# Mutating a minibinder against a putative TetR-family regulator

The target was a putative TetR-family transcriptional regulator from Actinomycetota.

Target sequence: MGRPSMAAERTEQIMQATGRCLRKSGLAGTTLERVAEESGLSRSHVRHYVGNRDDLLRGFAGWLYTGYQAEFIDRIAAAPDREKLAIMMDYLFSSGFLPISDDDTVIRELITAGIADAGIRSTMQGHYTRAIQAVEDAIAAEHPDVASGARRTVAYGLWCLAMGNSMMAELQLPVASGGLVRTAAEALLEKVSHTSPPGTASSPAAAPMR

Starting binder sequence: NRRRVEREARITAKEVAADYMEKNPGVDYPEALKEFKKFFKKQIEKIDDMFDNGVKNIDLDEFRKKMRKLAKDFLS

In silico complex, binder last:
Amino acid sequence: MGRPSMAAERTEQIMQATGRCLRKSGLAGTTLERVAEESGLSRSHVRHYVGNRDDLLRGFAGWLYTGYQAEFIDRIAAAPDREKLAIMMDYLFSSGFLPISDDDTVIRELITAGIADAGIRSTMQGHYTRAIQAVEDAIAAEHPDVASGARRTVAYGLWCLAMGNSMMAELQLPVASGGLVRTAAEALLEKVSHTSPPGTASSPAAAPMR
Amino acid sequence: NRRRVEREARITAKEVAADYMEKNPGVDYPEALKEFKKFFKKQIEKIDDMFDNGVKNIDLDEFRKKMRKLAKDFLS
């Protein structure tokens, strides 16, 4: 409704330029000087709006993941319960993790930076916690009788499969097509997808074996 | 608005690519992925040019329809 402020417009400009710098030059090559050059702003303006290089990278991580929150988390939350599981599975294993944008390289640079920078790490932890919760919620919408511990275990596994497959697909491994990872994900999902026939779902005979 | 349009372009390109690969299981996956990366990069450059030249208002539904048509034509 309202027009964004000048500061918001400048911050958006800087964040997009930062993404381009990361894709072109990696983390090491992303400096206030390079971002200024890429954004068409002076180094003083970049510093004024976003701060030093550490502030820039922390702000960029938050900016980038806000976009992915809208793309995945909010989409699942808004969908009818009966559609949530299918939307989640299609995103993770058919479309959303296909590495056809340069953003996948940026995400890997940020993961590396988060090893050393607690601010970047905290932002990423927040996003992935919410993303995994969205996966868990999609499972719960389809399978409401499943124990929360089993549901969370499967949700984390599905997330790890999607992340790992995206990395392999970025390397252009031929087996990294959507088919194999989806089959693996469906096999994992079967652990919580059983029907509840009379008298079997909570039977001690079904649970205690290791 | 630029960020929203670029997000929609990314989502659409991924959905079209996934649909294409599903319907063409014999496709050379690395080569198809390479072509979709090329297509998406071109679309982002066009979107950036539009906003750099002062475009401020885009109908997102019409934009998605145009993107799907362009992606379909690209692979025909």

Every structure and binding outcome here came from computation, and none was measured.

1. We begin with binder mutations Arg2 to Tyr, Arg3 to Gln and Lys41 to Arg. Compared with the starting sequence, this variant gained predicted affinity. On the first helix, Tyr2 settled against target Gln16 and Trp63, while Gln3 preserved a hydrogen bond to that tryptophan's backbone. On the second, Arg41 formed a salt bridge with target Asp102, where lysine had no steady partner. Although binder Arg10 lost its bridge to target Asp103, this became the parent sequence.

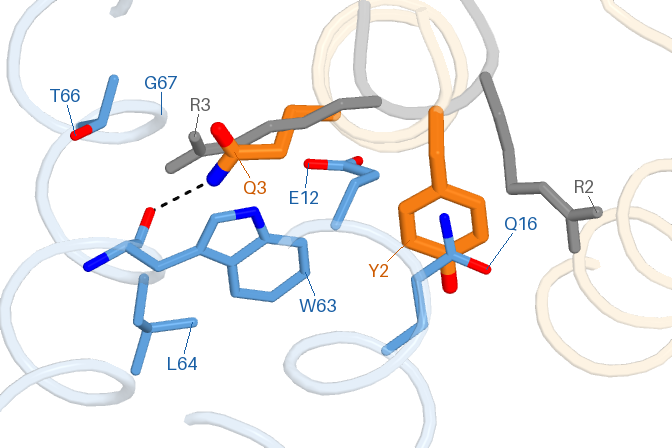
Arg2 to Tyr and Arg3 to Gln near target Gln16 and Trp63, with old side chains gray, new ones orange and target residues blue. Dashes in these pictures mark polar contacts in a single prediction; only those that persist from model to model count as bonds in the text.

2. The variant with Gln3 to Val, Ala18 to Tyr and Asp48 to Gln, modelled with the target, seemed a far weaker binder. Tyr18 reached target Ser94, but positions 2 and 3 lost their hold on target Trp63, and position 48 left target Arg20. The added contact apparently could not compensate.

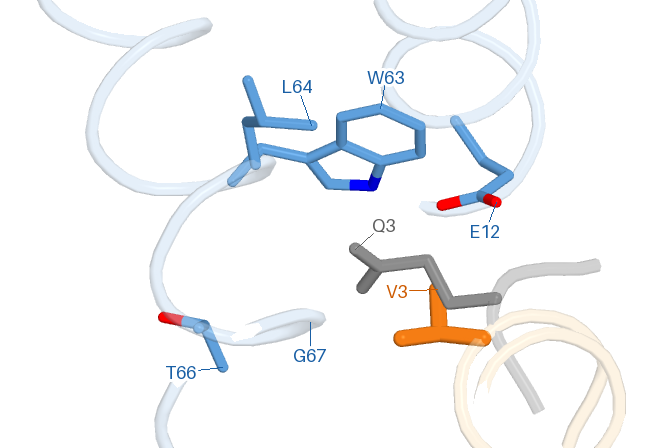
Gln3 to Val, beside target Glu12, Trp63 and Gly67.

3. For Ala18 to Lys with Arg41 to Glu, predicted affinity declined sharply, and no reliable complex emerged. Lysine may have fitted poorly where alanine had rested on target Ser95, and glutamate would have brought a negative charge toward target Asp102.

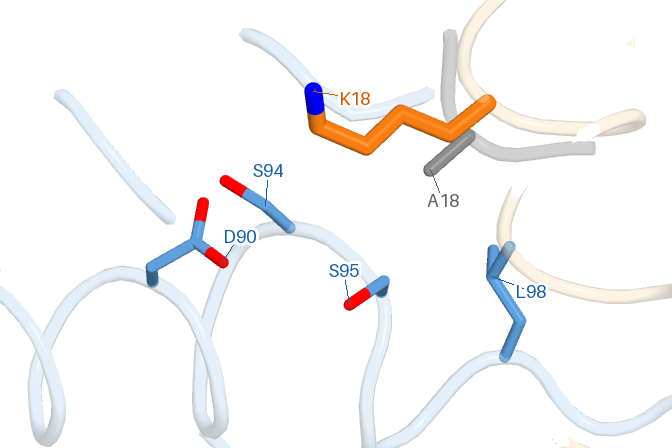
Ala18 to Lys, near target Ser94 and Ser95.

4. When Ala17 to Ser, Tyr29 to Leu and Arg41 to Tyr were introduced, the computed verdict was severe impairment. The binder could not be placed with confidence. Plausible costs were losing the aromatic ring against target Ala176 and Ser177, and the positive charge beside target Asp102.

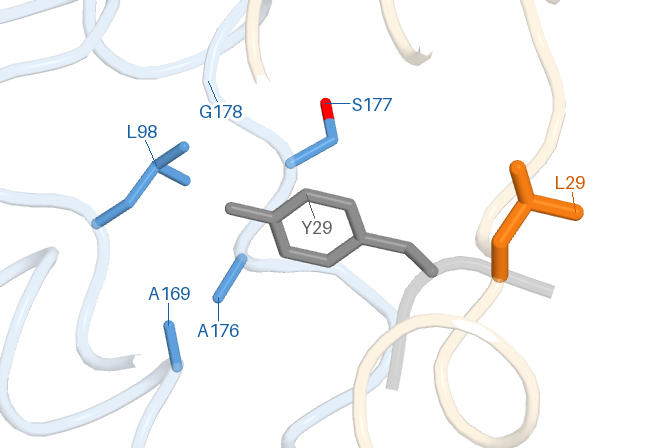
Tyr29 to Leu, overlaid on the parent's pose near target Ala176 and Ser177.

5. With Leu33 to Lys and Phe36 to Ile, the binder was predicted to fall far short of the parent sequence, and its placement was uncertain. Leu33 had nestled against target Leu98, Pro99 and Ala169, and Phe36 against target Ile100. That nonpolar patch probably suited a charge poorly, and isoleucine offered less reach than phenylalanine.

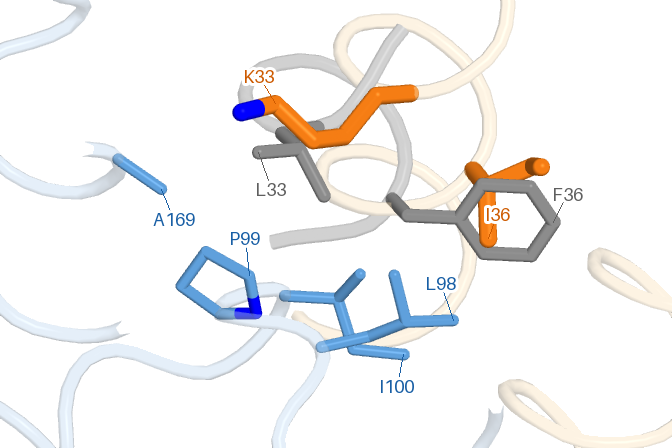
Leu33 to Lys and Phe36 to Ile, with target Leu98, Pro99, Ile100 and Ala169.

6. In the variant with Arg4 to Leu and Phe36 to Trp, predicted recognition of the target was much poorer. Arg4 had made no lasting contact, so suspicion fell on the bulkier ring beside target Ile100, although there was no trustworthy structure to confirm crowding.

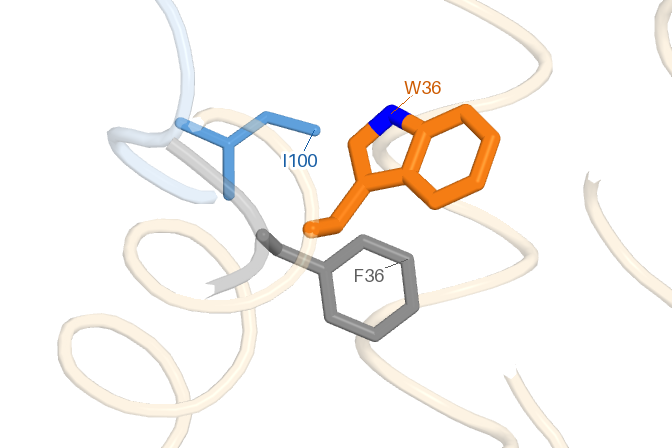
Phe36 to Trp, overlaid on the parent's pose beside target Ile100.

7. Compared with the parent sequence, the binder carrying Gln3 to Arg, Glu31 to Lys and Arg41 to Lys lost predicted affinity. Position 31 stayed out of steady contact, and Arg3 still held target Trp63, but binder Tyr2 slipped off that ring. Lys41 also failed to bridge to target Asp102, suggesting that arginine's reach mattered alongside its charge.

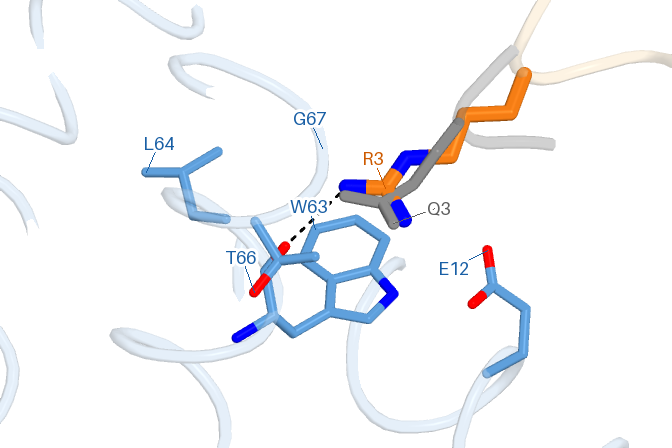
Gln3 to Arg, near target Trp63 and Gly67.

8. Modelled in the complex, the variant with Glu15 to Lys and Arg41 to Glu appeared to bind far more weakly. Both reversals brought like charges together: Lys15 approached target Arg75, and Glu41 faced target Asp102, probably turning a salt bridge into repulsion.

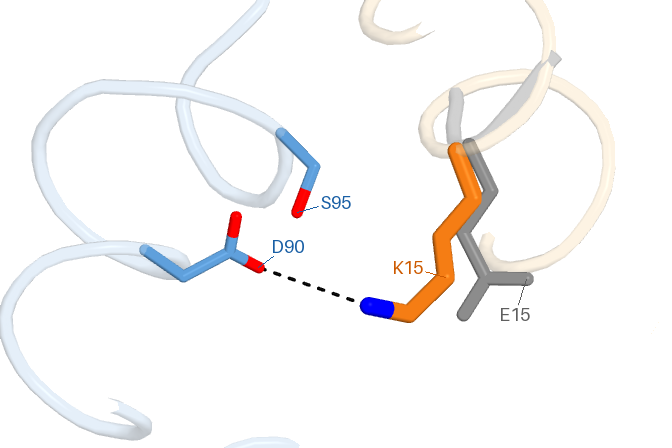
Glu15 to Lys, with target Asp90 and Ser95.

9. For Tyr2 to Arg, Lys37 to Arg and Asp48 to Glu, computed affinity declined. Arg37 gained a hydrogen bond to the backbone of target Pro99, and Glu48 a salt bridge with target Arg20. However, position 2 lost target Trp63, and packing against target Pro174 and Ala176 lapsed. Those losses seemingly outweighed the new polar contacts.

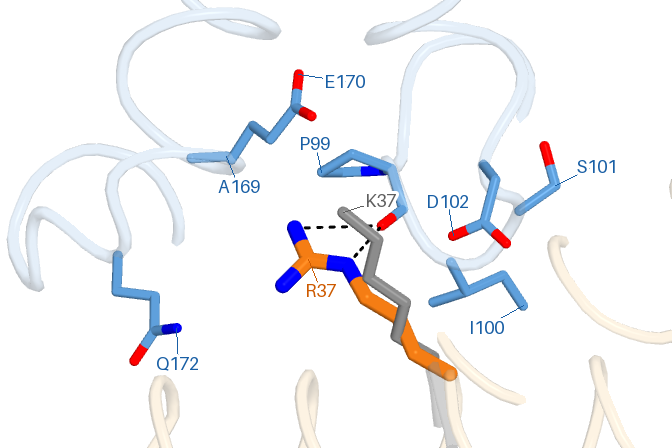
Lys37 to Arg, near target Pro99, Ile100 and Asp102.

10. Once Glu6 to Asp and Arg41 to Gln were introduced, the prediction was greatly impaired binding. The shorter Asp6 no longer sat near the like charge of target Asp103, but neutral Gln41 only grazed target Asp102. Binder Arg7 also replaced Arg10 in bridging to target Glu71. The missing bridge at position 41 was again a likely cost.

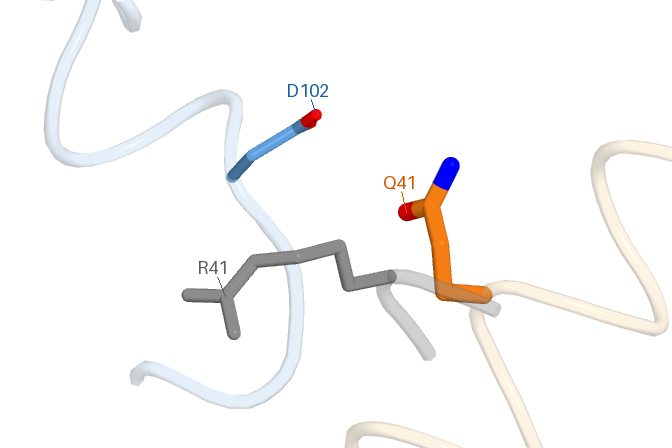
Arg41 to Gln, beside target Asp102.

11. Assessed with Ala17 to Glu and Asp48 to Gly, the binder greatly underperformed the parent sequence in the prediction, with no dependable bound arrangement. Glutamate would have put a charge beside nonpolar target Leu98. Glycine removed the side chain that had met target Arg20 and may have loosened the second helix.

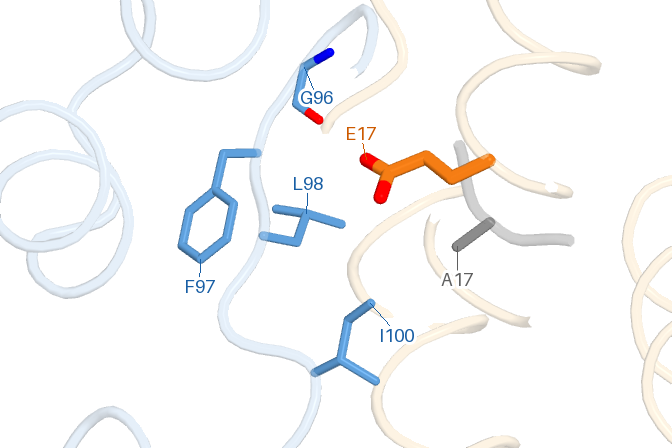
Ala17 to Glu, near target Leu98 and Ile100.

12. With Phe36 to Met, Phe40 to Tyr and Phe51 to Lys, modelled recognition was poorer. Met36 still lay against target Ile100, but Tyr40 lost that contact and kept only target Ser101. Lys51 hydrogen-bonded to target Gln16 while approaching the positive target Arg20. Binder Tyr2 also lost its packing and Gln3 its hydrogen bond, so the cost may have been spread across both helices.

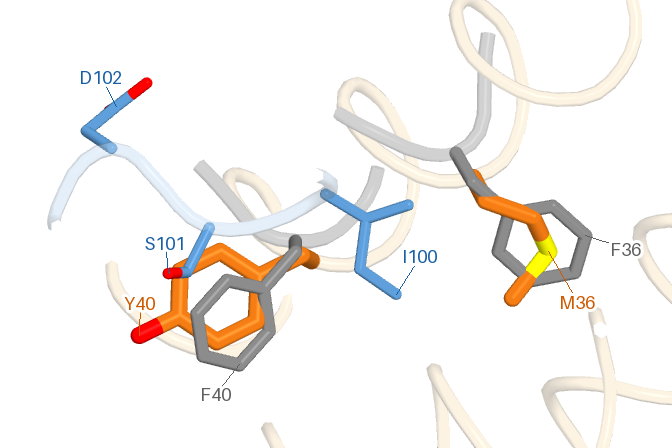
Phe36 to Met and Phe40 to Tyr, beside target Ile100 and Ser101.

13. Relative to the parent sequence, the binder carrying Ala17 to Leu and Pro30 to Gly showed a gain in predicted affinity. Leu17 rested against target Leu98, which alanine had only brushed, whereas Gly30 gave up proline's packing against target Gln172 and Pro174. The added hydrophobic contact was the likelier benefit, though neither mutation was tested alone. Both entered the new parent sequence.

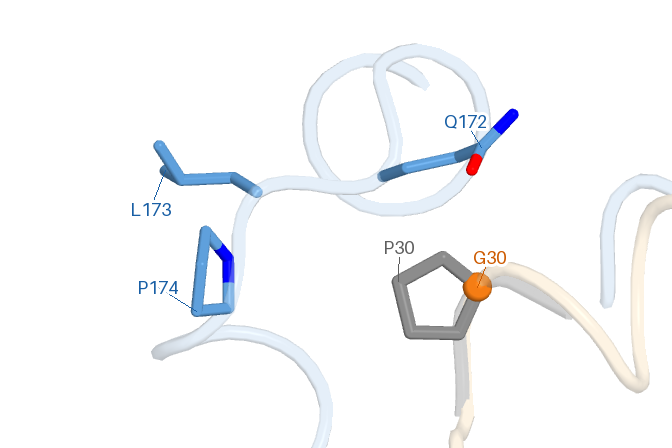
Pro30 to Gly, near target Gln172 and Pro174.

14. The variant with Glu6 to Arg and Lys34 to Ala, modelled with the target, seemed about the same as a binder. Arg6 formed a salt bridge with target Asp103 but approached target Arg23, perhaps exchanging one repulsion for another. Position 34 skimmed target Gln172 either way. The parent sequence was retained.

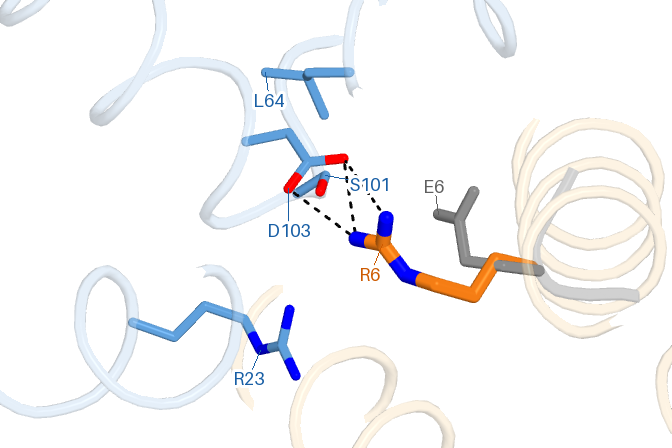
Glu6 to Arg, with target Arg23 and Asp103.

15. For Lys14 to Gly, Glu15 to Val and Tyr29 to Arg, predicted affinity fell. Lys14 had lain along target Ser95, Gly96, Leu98 and Ile100, hydrogen-bonding to the Gly96 backbone, and glycine kept little of this. Val15 met target Ser95, while Arg29 bonded to the backbone of target Ser177 but left target Ala169 and Ala176. The new contacts apparently fell short of the old.

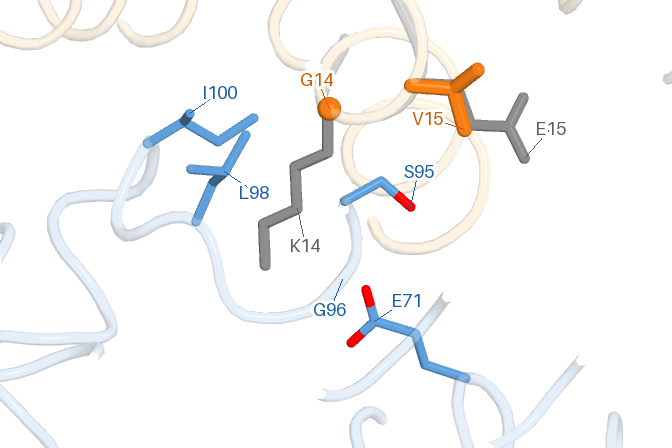
Lys14 to Gly and Glu15 to Val, near target Ser95, Gly96 and Leu98.

16. When Arg10 to Tyr and Tyr29 to Ile were introduced, the computed verdict was much weaker binding. Tyr10 reached target Ile100, Ser101 and Asp104, but could not keep arginine's salt bridge with target Glu71. Ile29 made no steady contact at all. Either loss could have contributed.

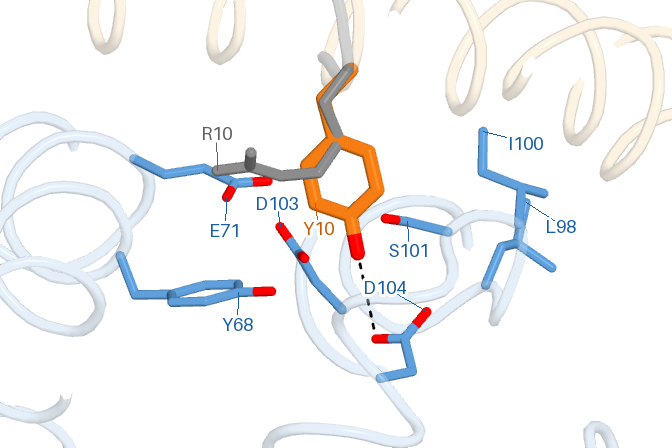
Arg10 to Tyr, among target Glu71, Ile100, Ser101 and Asp104.

17. With Gln3 to Leu and Lys14 to Leu, the binder was predicted to perform far below the parent sequence. Both leucines preserved the local packing, but the hydrogen bonds to the backbones of target Trp63 and Gly96 disappeared. Filling the space was apparently insufficient without polar tips.

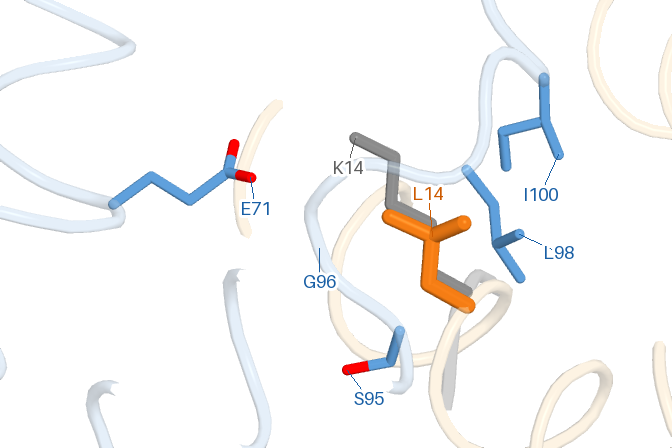
Lys14 to Leu, beside target Gly96, Leu98 and Ile100.

The best design overall was variant 13, predicted to bind far better than the start, with a confidently modelled interface. It carried Arg2 to Tyr, Arg3 to Gln, Ala17 to Leu, Pro30 to Gly and Lys41 to Arg.

Final binder sequence: NYQRVEREARITAKEVLADYMEKNPGVDYGEALKEFKKFFRKQIEKIDDMFDNGVKNIDLDEFRKKMRKLAKDFLS

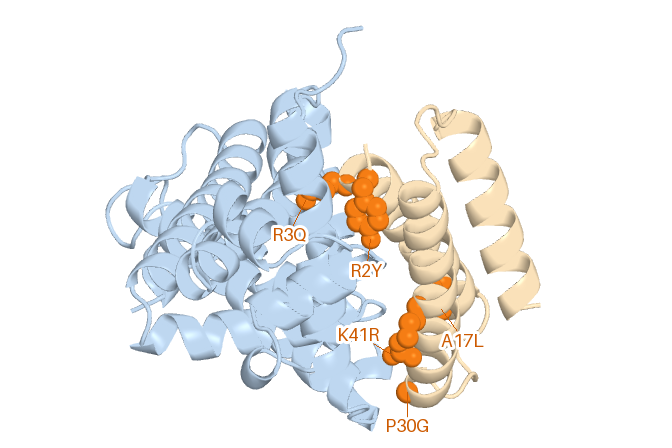
The final complex, with the target pale blue, the binder pale orange and side chains that differ from the start as orange spheres.

What did this target want? Because mutations always came in groups, each preference was an inference. On the binder's first helix, the predictions favored aromatic Tyr2 and hydrogen-bonding Gln3 at target Trp63, positive Arg10 at target Glu71, long, polar-tipped Lys14 at target Gly96, and hydrophobic Leu17 at target Leu98. On the second, they favored Tyr29 against target Ala176 and Ser177, nonpolar Leu33, Phe36 and Phe40 along the target loop containing Pro99 and Ile100, and Arg41 opposite target Asp102. Every variant that replaced Arg41 fared worse.

The predictions argued against putting charges on the nonpolar patch, facing target Asp102 with an acid, reshaping the rings at binder positions 29 and 36, or giving up hydrogen bonds to the target backbone for packing alone.